Q: What surface does the binder cover?

A: A largely helical face of the terminase small subunit, where leucines and isoleucines lie among serines, bordered by a loop with several charged residues. The binder is a 65-residue miniprotein with two helices. All structures and outcomes here are computed, and none is measured.

Q: These are the starting sequences.

Target: MDLFDLRDFKVTISPKALIVPEFKALWDRDESKNKSTALSELAYVYYLSDFKSPYLLSLDISVVKHTVAKDFMKDENYKPDDLVEEAIKKYKSLQETPSMRLLNSSLVTVSKLTDYLESVDLDERDDKNKPIYKPSDITNSLKSIGGIVESLTKVRDQVEKEITQAGALRGQRKKGNREDPR

Binder: EETTEEELEELLKKVKKLRKFIKKMMKRLKHKGVDTRLFEAVDKALGQNEKQIEAYLEENRKEKK

Modelled complex:
Amino acid sequence: MDLFDLRDFKVTISPKALIVPEFKALWDRDESKNKSTALSELAYVYYLSDFKSPYLLSLDISVVKHTVAKDFMKDENYKPDDLVEEAIKKYKSLQETPSMRLLNSSLVTVSKLTDYLESVDLDERDDKNKPIYKPSDITNSLKSIGGIVESLTKVRDQVEKEITQAGALRGQRKKGNREDPR
Amino acid sequence: EETTEEELEELLKKVKKLRKFIKKMMKRLKHKGVDTRLFEAVDKALGQNEKQIEAYLEENRKEKK
């Protein structure tokens, strides 16, 4: 589903996207002729929630939010209001399949594991004065997580292409002959 | 150029490898009395990811027949 168009380093909105009430609300509340505020808000929505977004490669959602706010709202302390939050929620739901929901949930969980592993005290010892953590176990786990994130990025790019190609006709995954109109 | 099937197969291998490390670490940490609830949640989520990847791969094989 192509609701946004990325041209000349700007996010623009497809006319089809204005059918979505949450996006139309952002668009209509900007009374300027150039719609600069609405376009910044929609860029924030896109880069925070589109699974193609290069910003979502970070495992830390706080870093993602600050970086996107800095780049597109020119305010790294930007706090989205309710209309922007509803647009984010809506856009995530429009892209989400059961598979993508599980992949994204796993990415969030792996991010929490990364935070834990990076914060462990390698000098911490048990009641027999033996180290609780082995540095190699931490390093191997972080390397494995990095490989998973890399692979998830590639998979999400491919699934996005499948969603875009099928969005007009397939609808559901039901299979019949090769030219199933659903 | 890699296909979606090849990317999913590679991801599946990496998920299984991480689950192996997590299970090894959970055994060590439980023996030392350390809370493993985060590792258990990660292993469960990766297990669901594993099943989803396998379902995609099975569906793709059926389509090629």
């Amino acid at each position: 589903m192509d609701l946004f168009d990325l041209r000349d380093f700007k996010v623009t909105i497809s006319p089809k996207a204005l059918i979505v009430p949450e996006f139309k609300a952002l668009w209509d509340r900007d009374e300027s002729k150039n719609k600069s505020t609405a376009l910044s808000e929609l860029a924030y929505v896109y880069y925070l929630s589109d699974f193609k977004s290069p910003y979502l490669l970070s495992l830390d959602i706080s870093v993602v939010k600050h970086t996107v706010a800095k780049d597109f709202m020119k305010d790294e302390n930007y706090k989205p209001d309710d209309l922007v939050e509803e647009a984010i929620k809506k856009y995530k739901s429009l892209q989400e399949t059961p598979s993508m929901r599980l992949l994204n949930s796993s990415l969030v969980t792996v991010s929490k594991l990364t935070d834990y592993l990076e914060s462990v005290d390698l000098d911490e010892r048990d009641d027999k004065n033996k180290p609780i953590y082995k540095p190699s176990d931490i390093t191997n786990s972080l390397k494995s997580i990095g490989g998973i994130v890399e692979s998830l990025t590639k998979v999400r790019d491919q699934v996005e292409k499948e969603i875009t190609q099928a969005g007009a006709l397939r609808g559901q995954r039901k299979k019949g002959n090769r030219e199933d109109p659903r | 150029e890699e296909t979606t099937e090849e990317e999913l197969e590679e991801l599946l291998k990496k998920v299984k490898k991480l689950r192996k490390f997590i299970k090894k670490m959970m055994k060590r940490l439980k023996h030392k009395g350390v809370d493993t609830r985060l590792f258990e949640a990660v292993d469960k989520a990766l297990g669901q990811n594993e099943k989803q990847i396998e379902a995609y791969l099975e569906e793709n094989r059926k389509e090629k027949k």

How do we compare candidates?

A: Each is built from and compared with the reference, the best design so far. Substitutions are always in the binder, and residues numbered above 65 are the target's.

Q: What about leucine 46 to valine with glutamine 52 to asparagine? Leu46 grazes Val110, while Gln52 hydrogen-bonds to Ser99 and rests on Leu102.

A: The pair is predicted to be harmful, and no reliable binding pose emerges. Both side chains get shorter and may fall short of the target.

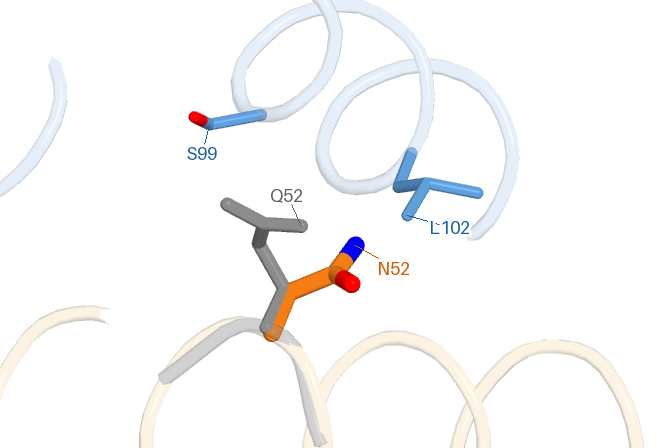
Glutamine 52 to asparagine overlaid on the reference pose near Ser99 and Leu102, with the old side chain gray, the new orange and target residues blue. Each close-up shows one of several predicted models, with close polar atoms joined by dashes; only those that persist from model to model count as bonds in the text.

Q: Lysine 14 to asparagine, phenylalanine 21 to histidine and leucine 29 to serine? Lys14 hydrogen-bonds to Ser151 and Gly147's backbone, Phe21 lies against Asn140 and Ser144, and Leu29 against Tyr133.

A: Predicted affinity is lower, again without a trustworthy pose. Three sites along the first helix change together, so none can be singled out.

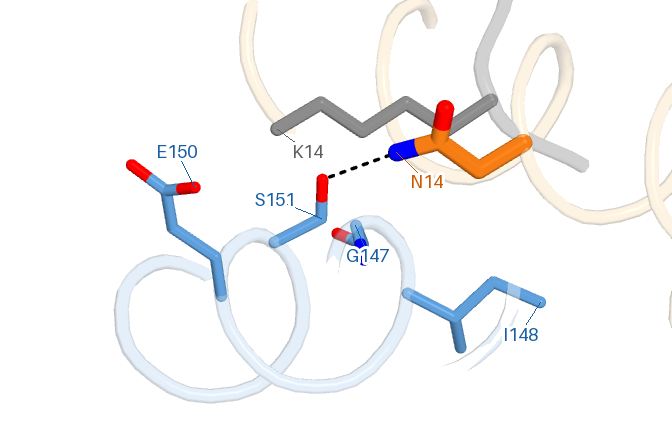
Lysine 14 to asparagine, near Gly147 and Ser151.

Q: Glutamate 7 to alanine and tyrosine 56 to asparagine? Glu7 leans on Lys154, and Tyr56 hydrogen-bonds to Ser99.

A: This candidate outperforms in silico and becomes the reference. Ala7 meets Val155, while Asn56 only brushes Ser99. Alanine favors helices and suits a nonpolar neighbor, which may help, though neither substitution is isolated.

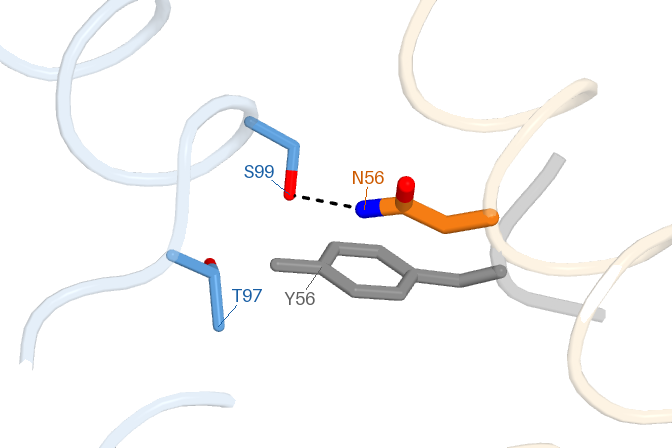
Tyrosine 56 to asparagine, near Thr97 and Ser99.

Q: Leucine 38, which rests on Tyr116, to serine?

A: That is predicted to be deleterious. Ser38 still reaches Tyr116, but the binder's Phe39 loses it. A small hydroxyl side chain probably covers the aromatic ring poorly.

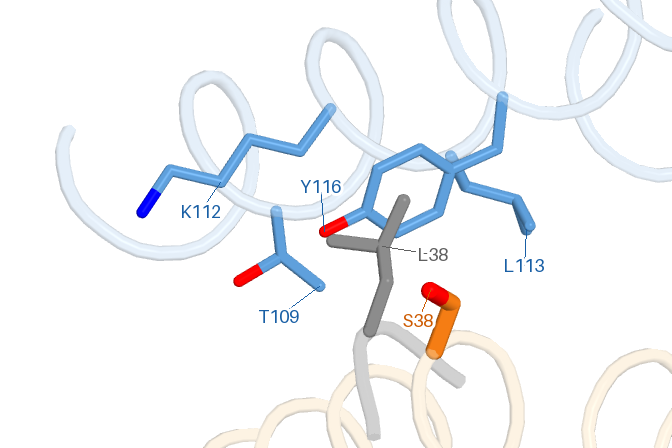
Leucine 38 to serine, near Leu113 and Tyr116.

Q: Phenylalanine 21 to asparagine with arginine 28 to isoleucine? The ring touches Asn140 and Ser144, and the arginine hydrogen-bonds to the backbone of Pro131 and Ile132.

A: The combination underperforms in silico. Asn21 skims Asn140, Ser141 and Ser144, and Ile28 hardly reaches Asp137. Isoleucine's side chain cannot hydrogen-bond to the target loop, a plausible cost, but the two effects are entangled.

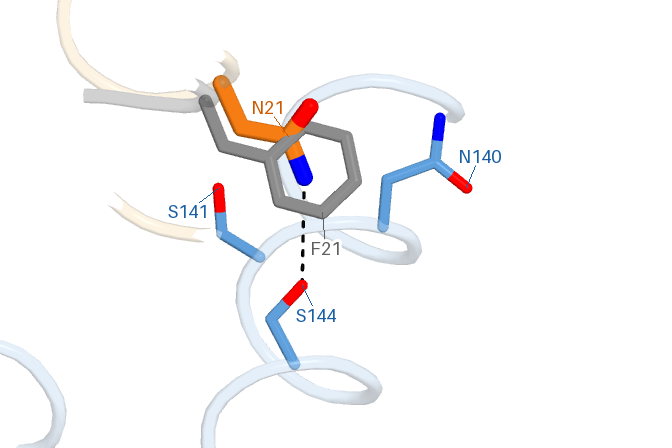
Phenylalanine 21 to asparagine, near Asn140, Ser141 and Ser144.

Q: Leucine 46 to methionine? In this reference, the leucine has no lasting target contact.

A: It is predicted to be beneficial and is carried forward. Met46 reaches Leu103, and the binder's Asn49 gains a hydrogen bond to that residue's backbone. The longer, flexible side chain seems to span a gap that leucine leaves.

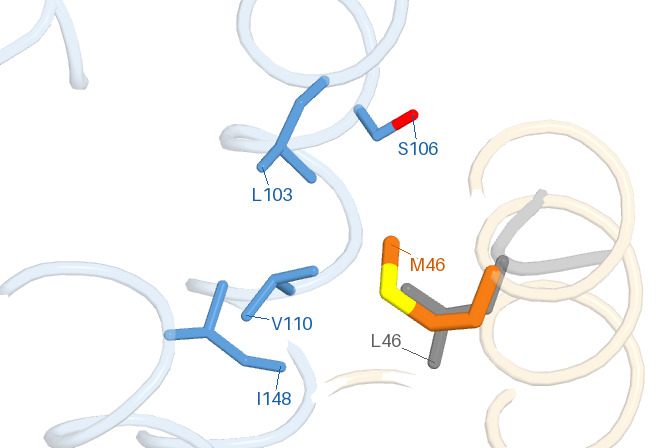
Leucine 46 to methionine, near Leu103, Ser106 and Val110.

Q: Glutamate 1 to phenylalanine, isoleucine 22 to leucine and asparagine 56 to tyrosine? Glu1 has no steady partner, Ile22 sits against Leu113, and Asn56 now hydrogen-bonds to Ser99.

A: Together they are predicted to be neutral, so the reference stays. Phe1 finds Lys154, while Leu22 and Tyr56 only graze their partners. Gains and losses may cancel.

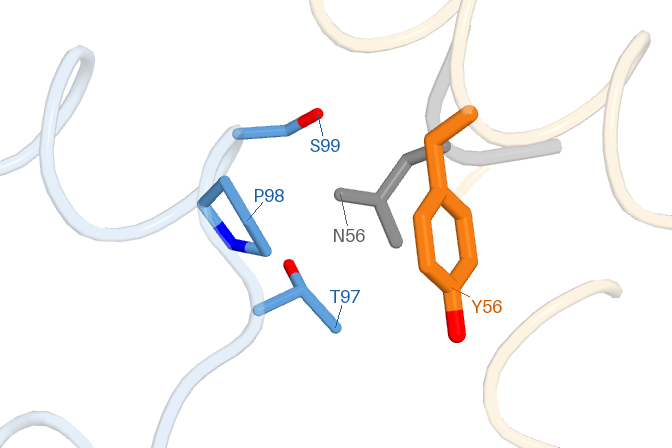
Asparagine 56 to tyrosine, near Pro98 and Ser99.

Q: Glutamate 1 to serine, threonine 4 to glutamate and methionine 46 to leucine? Glu1 is free, Thr4 hydrogen-bonds to Glu162, and Met46 touches Leu103.

A: Predicted affinity falls. Ser1 hydrogen-bonds to Glu162 and Glu4 to Ser99, but Glu4 also brings its negative charge near Glu162. Leu46 meets Thr109 instead of Leu103. Repulsion and the lost methionine could both contribute.

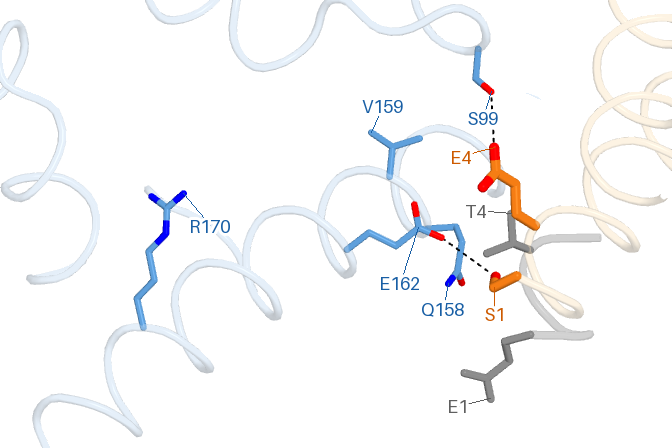
Threonine 4 to glutamate and glutamate 1 to serine, near Ser99, Gln158 and Glu162.

Q: Threonine 3 to glutamate and lysine 32 to tyrosine? Thr3 brushes Gln158, while Lys32 lies on Ile132 and forms a salt bridge with Asp126.

A: These are predicted to be very harmful, leaving no dependable pose. Tyrosine cannot keep the salt bridge, and Glu3 adds negative charge near an acidic part of the target. Either could be responsible.

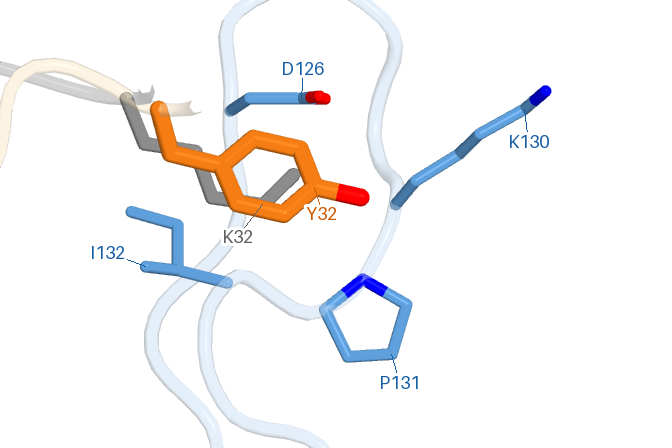
Lysine 32 to tyrosine, near Asp126 and Ile132.

Q: Valine 15, which contacts Ile148, to tryptophan?

A: It underperforms in silico. Trp15 reaches Ser106 and Val110 as well as Ile148, but the binder's Leu11 loses Leu103 and Ile148, and Leu18 loses Ile145. Although both find other partners, the bulky ring probably disturbs a close fit.

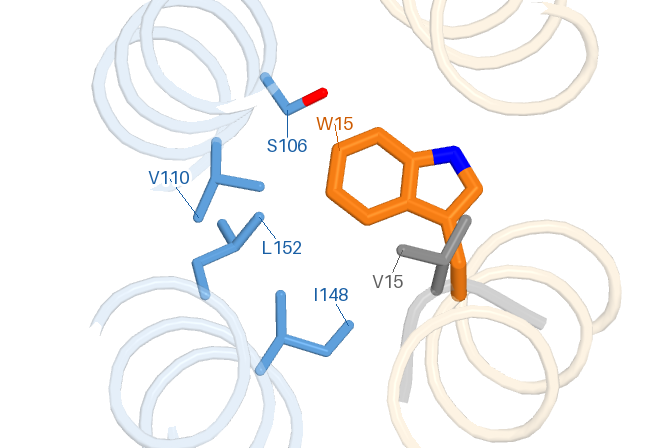
Valine 15 to tryptophan, near Ser106, Val110 and Ile148.

Q: Glutamate 1 to serine, lysine 14 to glutamine and asparagine 49 to leucine? Glu1 remains free. Lys14 lies along Gly147 and Ile148 and hydrogen-bonds to Ser151. Asn49 touches Leu102 and hydrogen-bonds to Ser106 and Leu103's backbone.

A: Predicted affinity is higher, making this the reference. Ser1 grazes Glu162, Gln14 keeps Gly147 and Ile148, Leu49 rests on Leu102, and Met46 gains Ser106 and Val110. Nonpolar packing may outweigh the lost hydrogen bonds, though the credit cannot be divided.

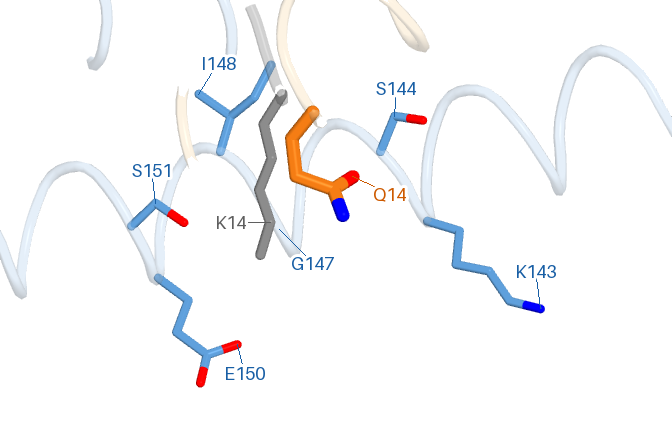
Lysine 14 to glutamine, near Gly147, Ile148 and Ser151.

Q: Threonine 4 to glutamate alone? Thr4 still hydrogen-bonds to Glu162.

A: That is predicted to be strongly deleterious, and no convincing pose remains. Replacing a hydrogen-bond donor with a carboxylate probably repels Glu162, consistent with the earlier candidate carrying Glu4.

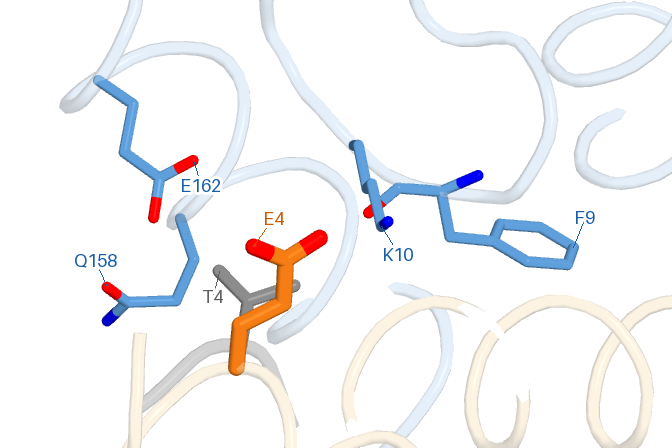
Threonine 4 to glutamate overlaid on the reference pose, near Gln158 and Glu162.

Q: Lysine 24 to histidine? It forms a salt bridge with Asp137 but also sits near the positive Lys134.

A: The substitution is predicted to be harmless but brings no gain, so it is not kept. His24 scarcely meets Asp137. Losing an attraction and a repulsion together may even out.

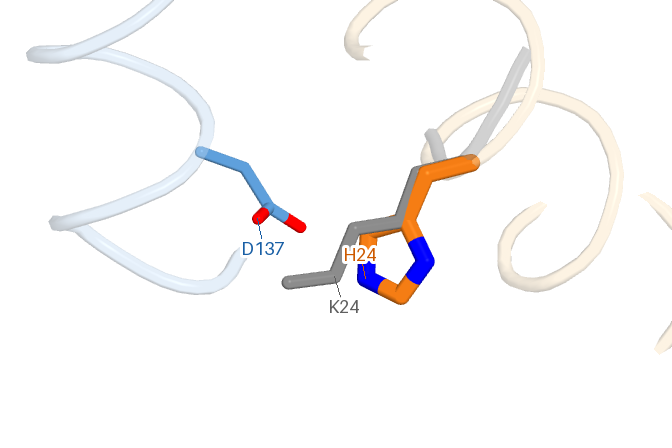
Lysine 24 to histidine, near Asp137.

Q: Leucine 18 to isoleucine, leucine 29 to isoleucine and phenylalanine 39 to leucine? Leu18 nestles among Ser141, Ser144, Ile145 and Ile148. Leu29 touches Tyr133, and Phe39 spans Leu113, Tyr116 and Leu117.

A: Predicted affinity is far lower. Ile18 trades Ser141 for Leu113 and Ile29 adds Ile132, but Leu39 keeps only Tyr116. The binder's Leu8 and Val15 also lose contacts. Shape apparently matters even among hydrophobic residues, though no single cause is isolated.

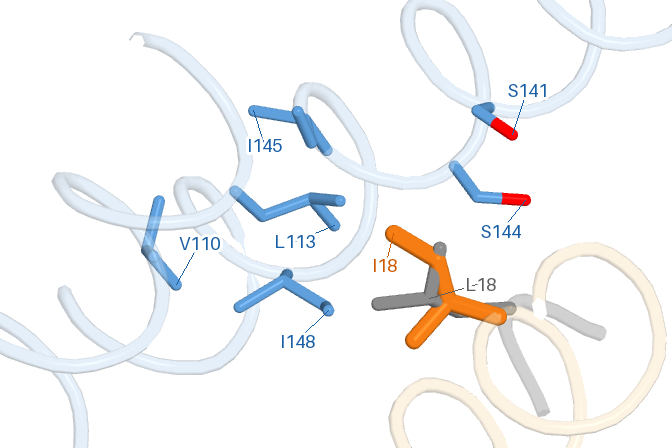
Leucine 18 to isoleucine, near Leu113, Ser144, Ile145 and Ile148.

Q: Phenylalanine 21 to asparagine by itself? The ring now touches just Asn140.

A: This is predicted to be helpful and enters the reference. Asn21 hydrogen-bonds to Ser141 and Asp137's backbone, so a small amide appears to suit this polar patch. That suggests losing Arg28 caused the earlier pair's setback, although the surrounding design also differs.

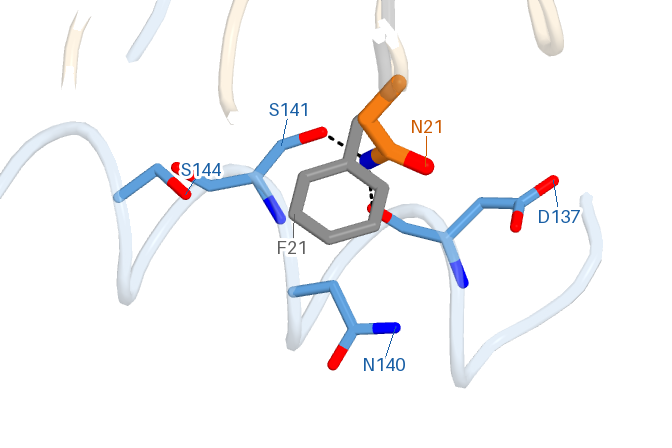
Phenylalanine 21 to asparagine, near Asp137, Asn140 and Ser141.

Q: Phenylalanine 39, lying against Leu113 and Tyr116, to isoleucine?

A: It underperforms badly in silico. Ile39 retains only Tyr116, while the binder's Ile22 loses Leu113 and Leu18 loses Ile145. As with leucine here, a smaller side chain seems unable to fill the ring's space.

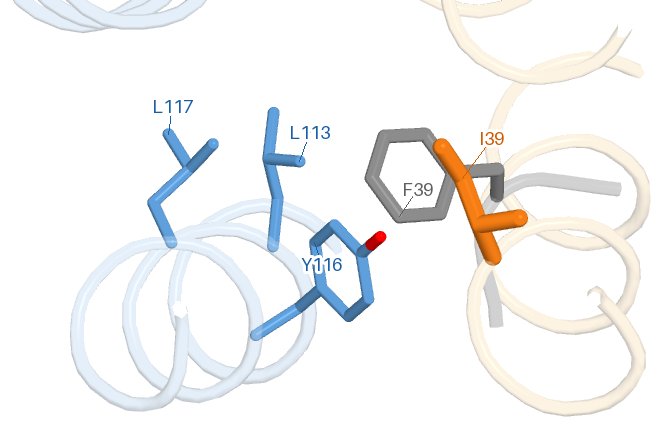
Phenylalanine 39 to isoleucine, near Leu113, Tyr116 and Leu117.

Q: Leucine 18 to glutamate and phenylalanine 39 to tyrosine? Leu18's neighbors include Leu113, Ile145 and Ile148, and Phe39 touches Leu113 and Tyr116.

A: The pair is predicted to be highly deleterious, with no credible pose. Burying a charge among nonpolar residues is probably costly, and tyrosine's hydroxyl may also fit poorly.

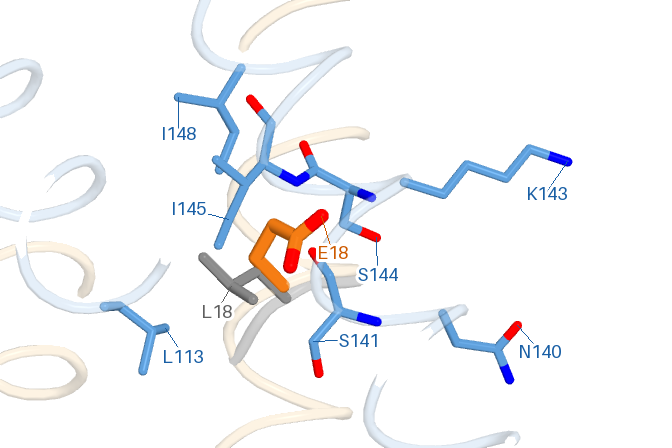
Leucine 18 to glutamate overlaid on the reference pose, near Leu113, Ile145 and Ile148.

Q: Which design is best overall?

A: The reference that acquired Asn21, which also carries Ser1, Ala7, Gln14, Met46, Leu49 and Asn56. It far outperforms the start in silico, with a confidently predicted interface.

Its sequence: SETTEEALEELLKQVKKLRKNIKKMMKRLKHKGVDTRLFEAVDKAMGQLEKQIEANLEENRKEKK

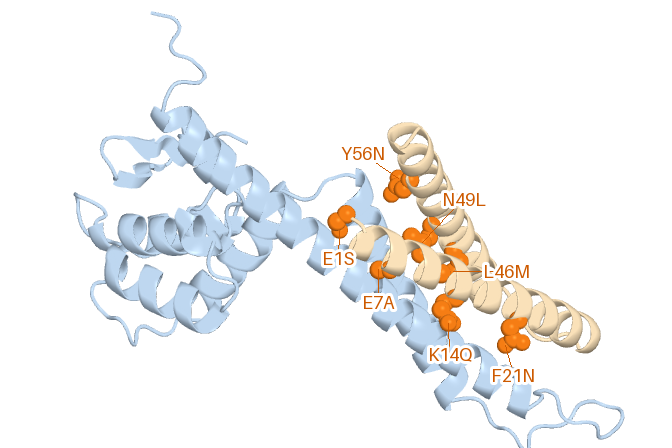
The final complex, with the target pale blue, the binder pale orange and side chains that differ from the start as orange spheres.

Q: What does this target want from a binder?

A: The predictions favor a closely fitted hydrophobic center. The binder's Leu11, Val15 and Leu18 surround the target's Ile148, while Leu38 and Phe39 cover Leu113 and Tyr116, with Ile22 and Val42 also on Leu113. Further along, they favor methionine's reach at 46 and, less certainly, leucine at 49 against Leu102.

Toward the edges they favor matched polar groups: asparagine at 21 for Ser141, threonine at 4 near Glu162 and, on evidence from combined substitutions, Arg28 and Lys32 facing the target loop. Position 24 appears more forgiving. They argue against glutamate at 4, tryptophan's bulk at 15, serine at 38, a smaller side chain at 39 and probably a charge at 18.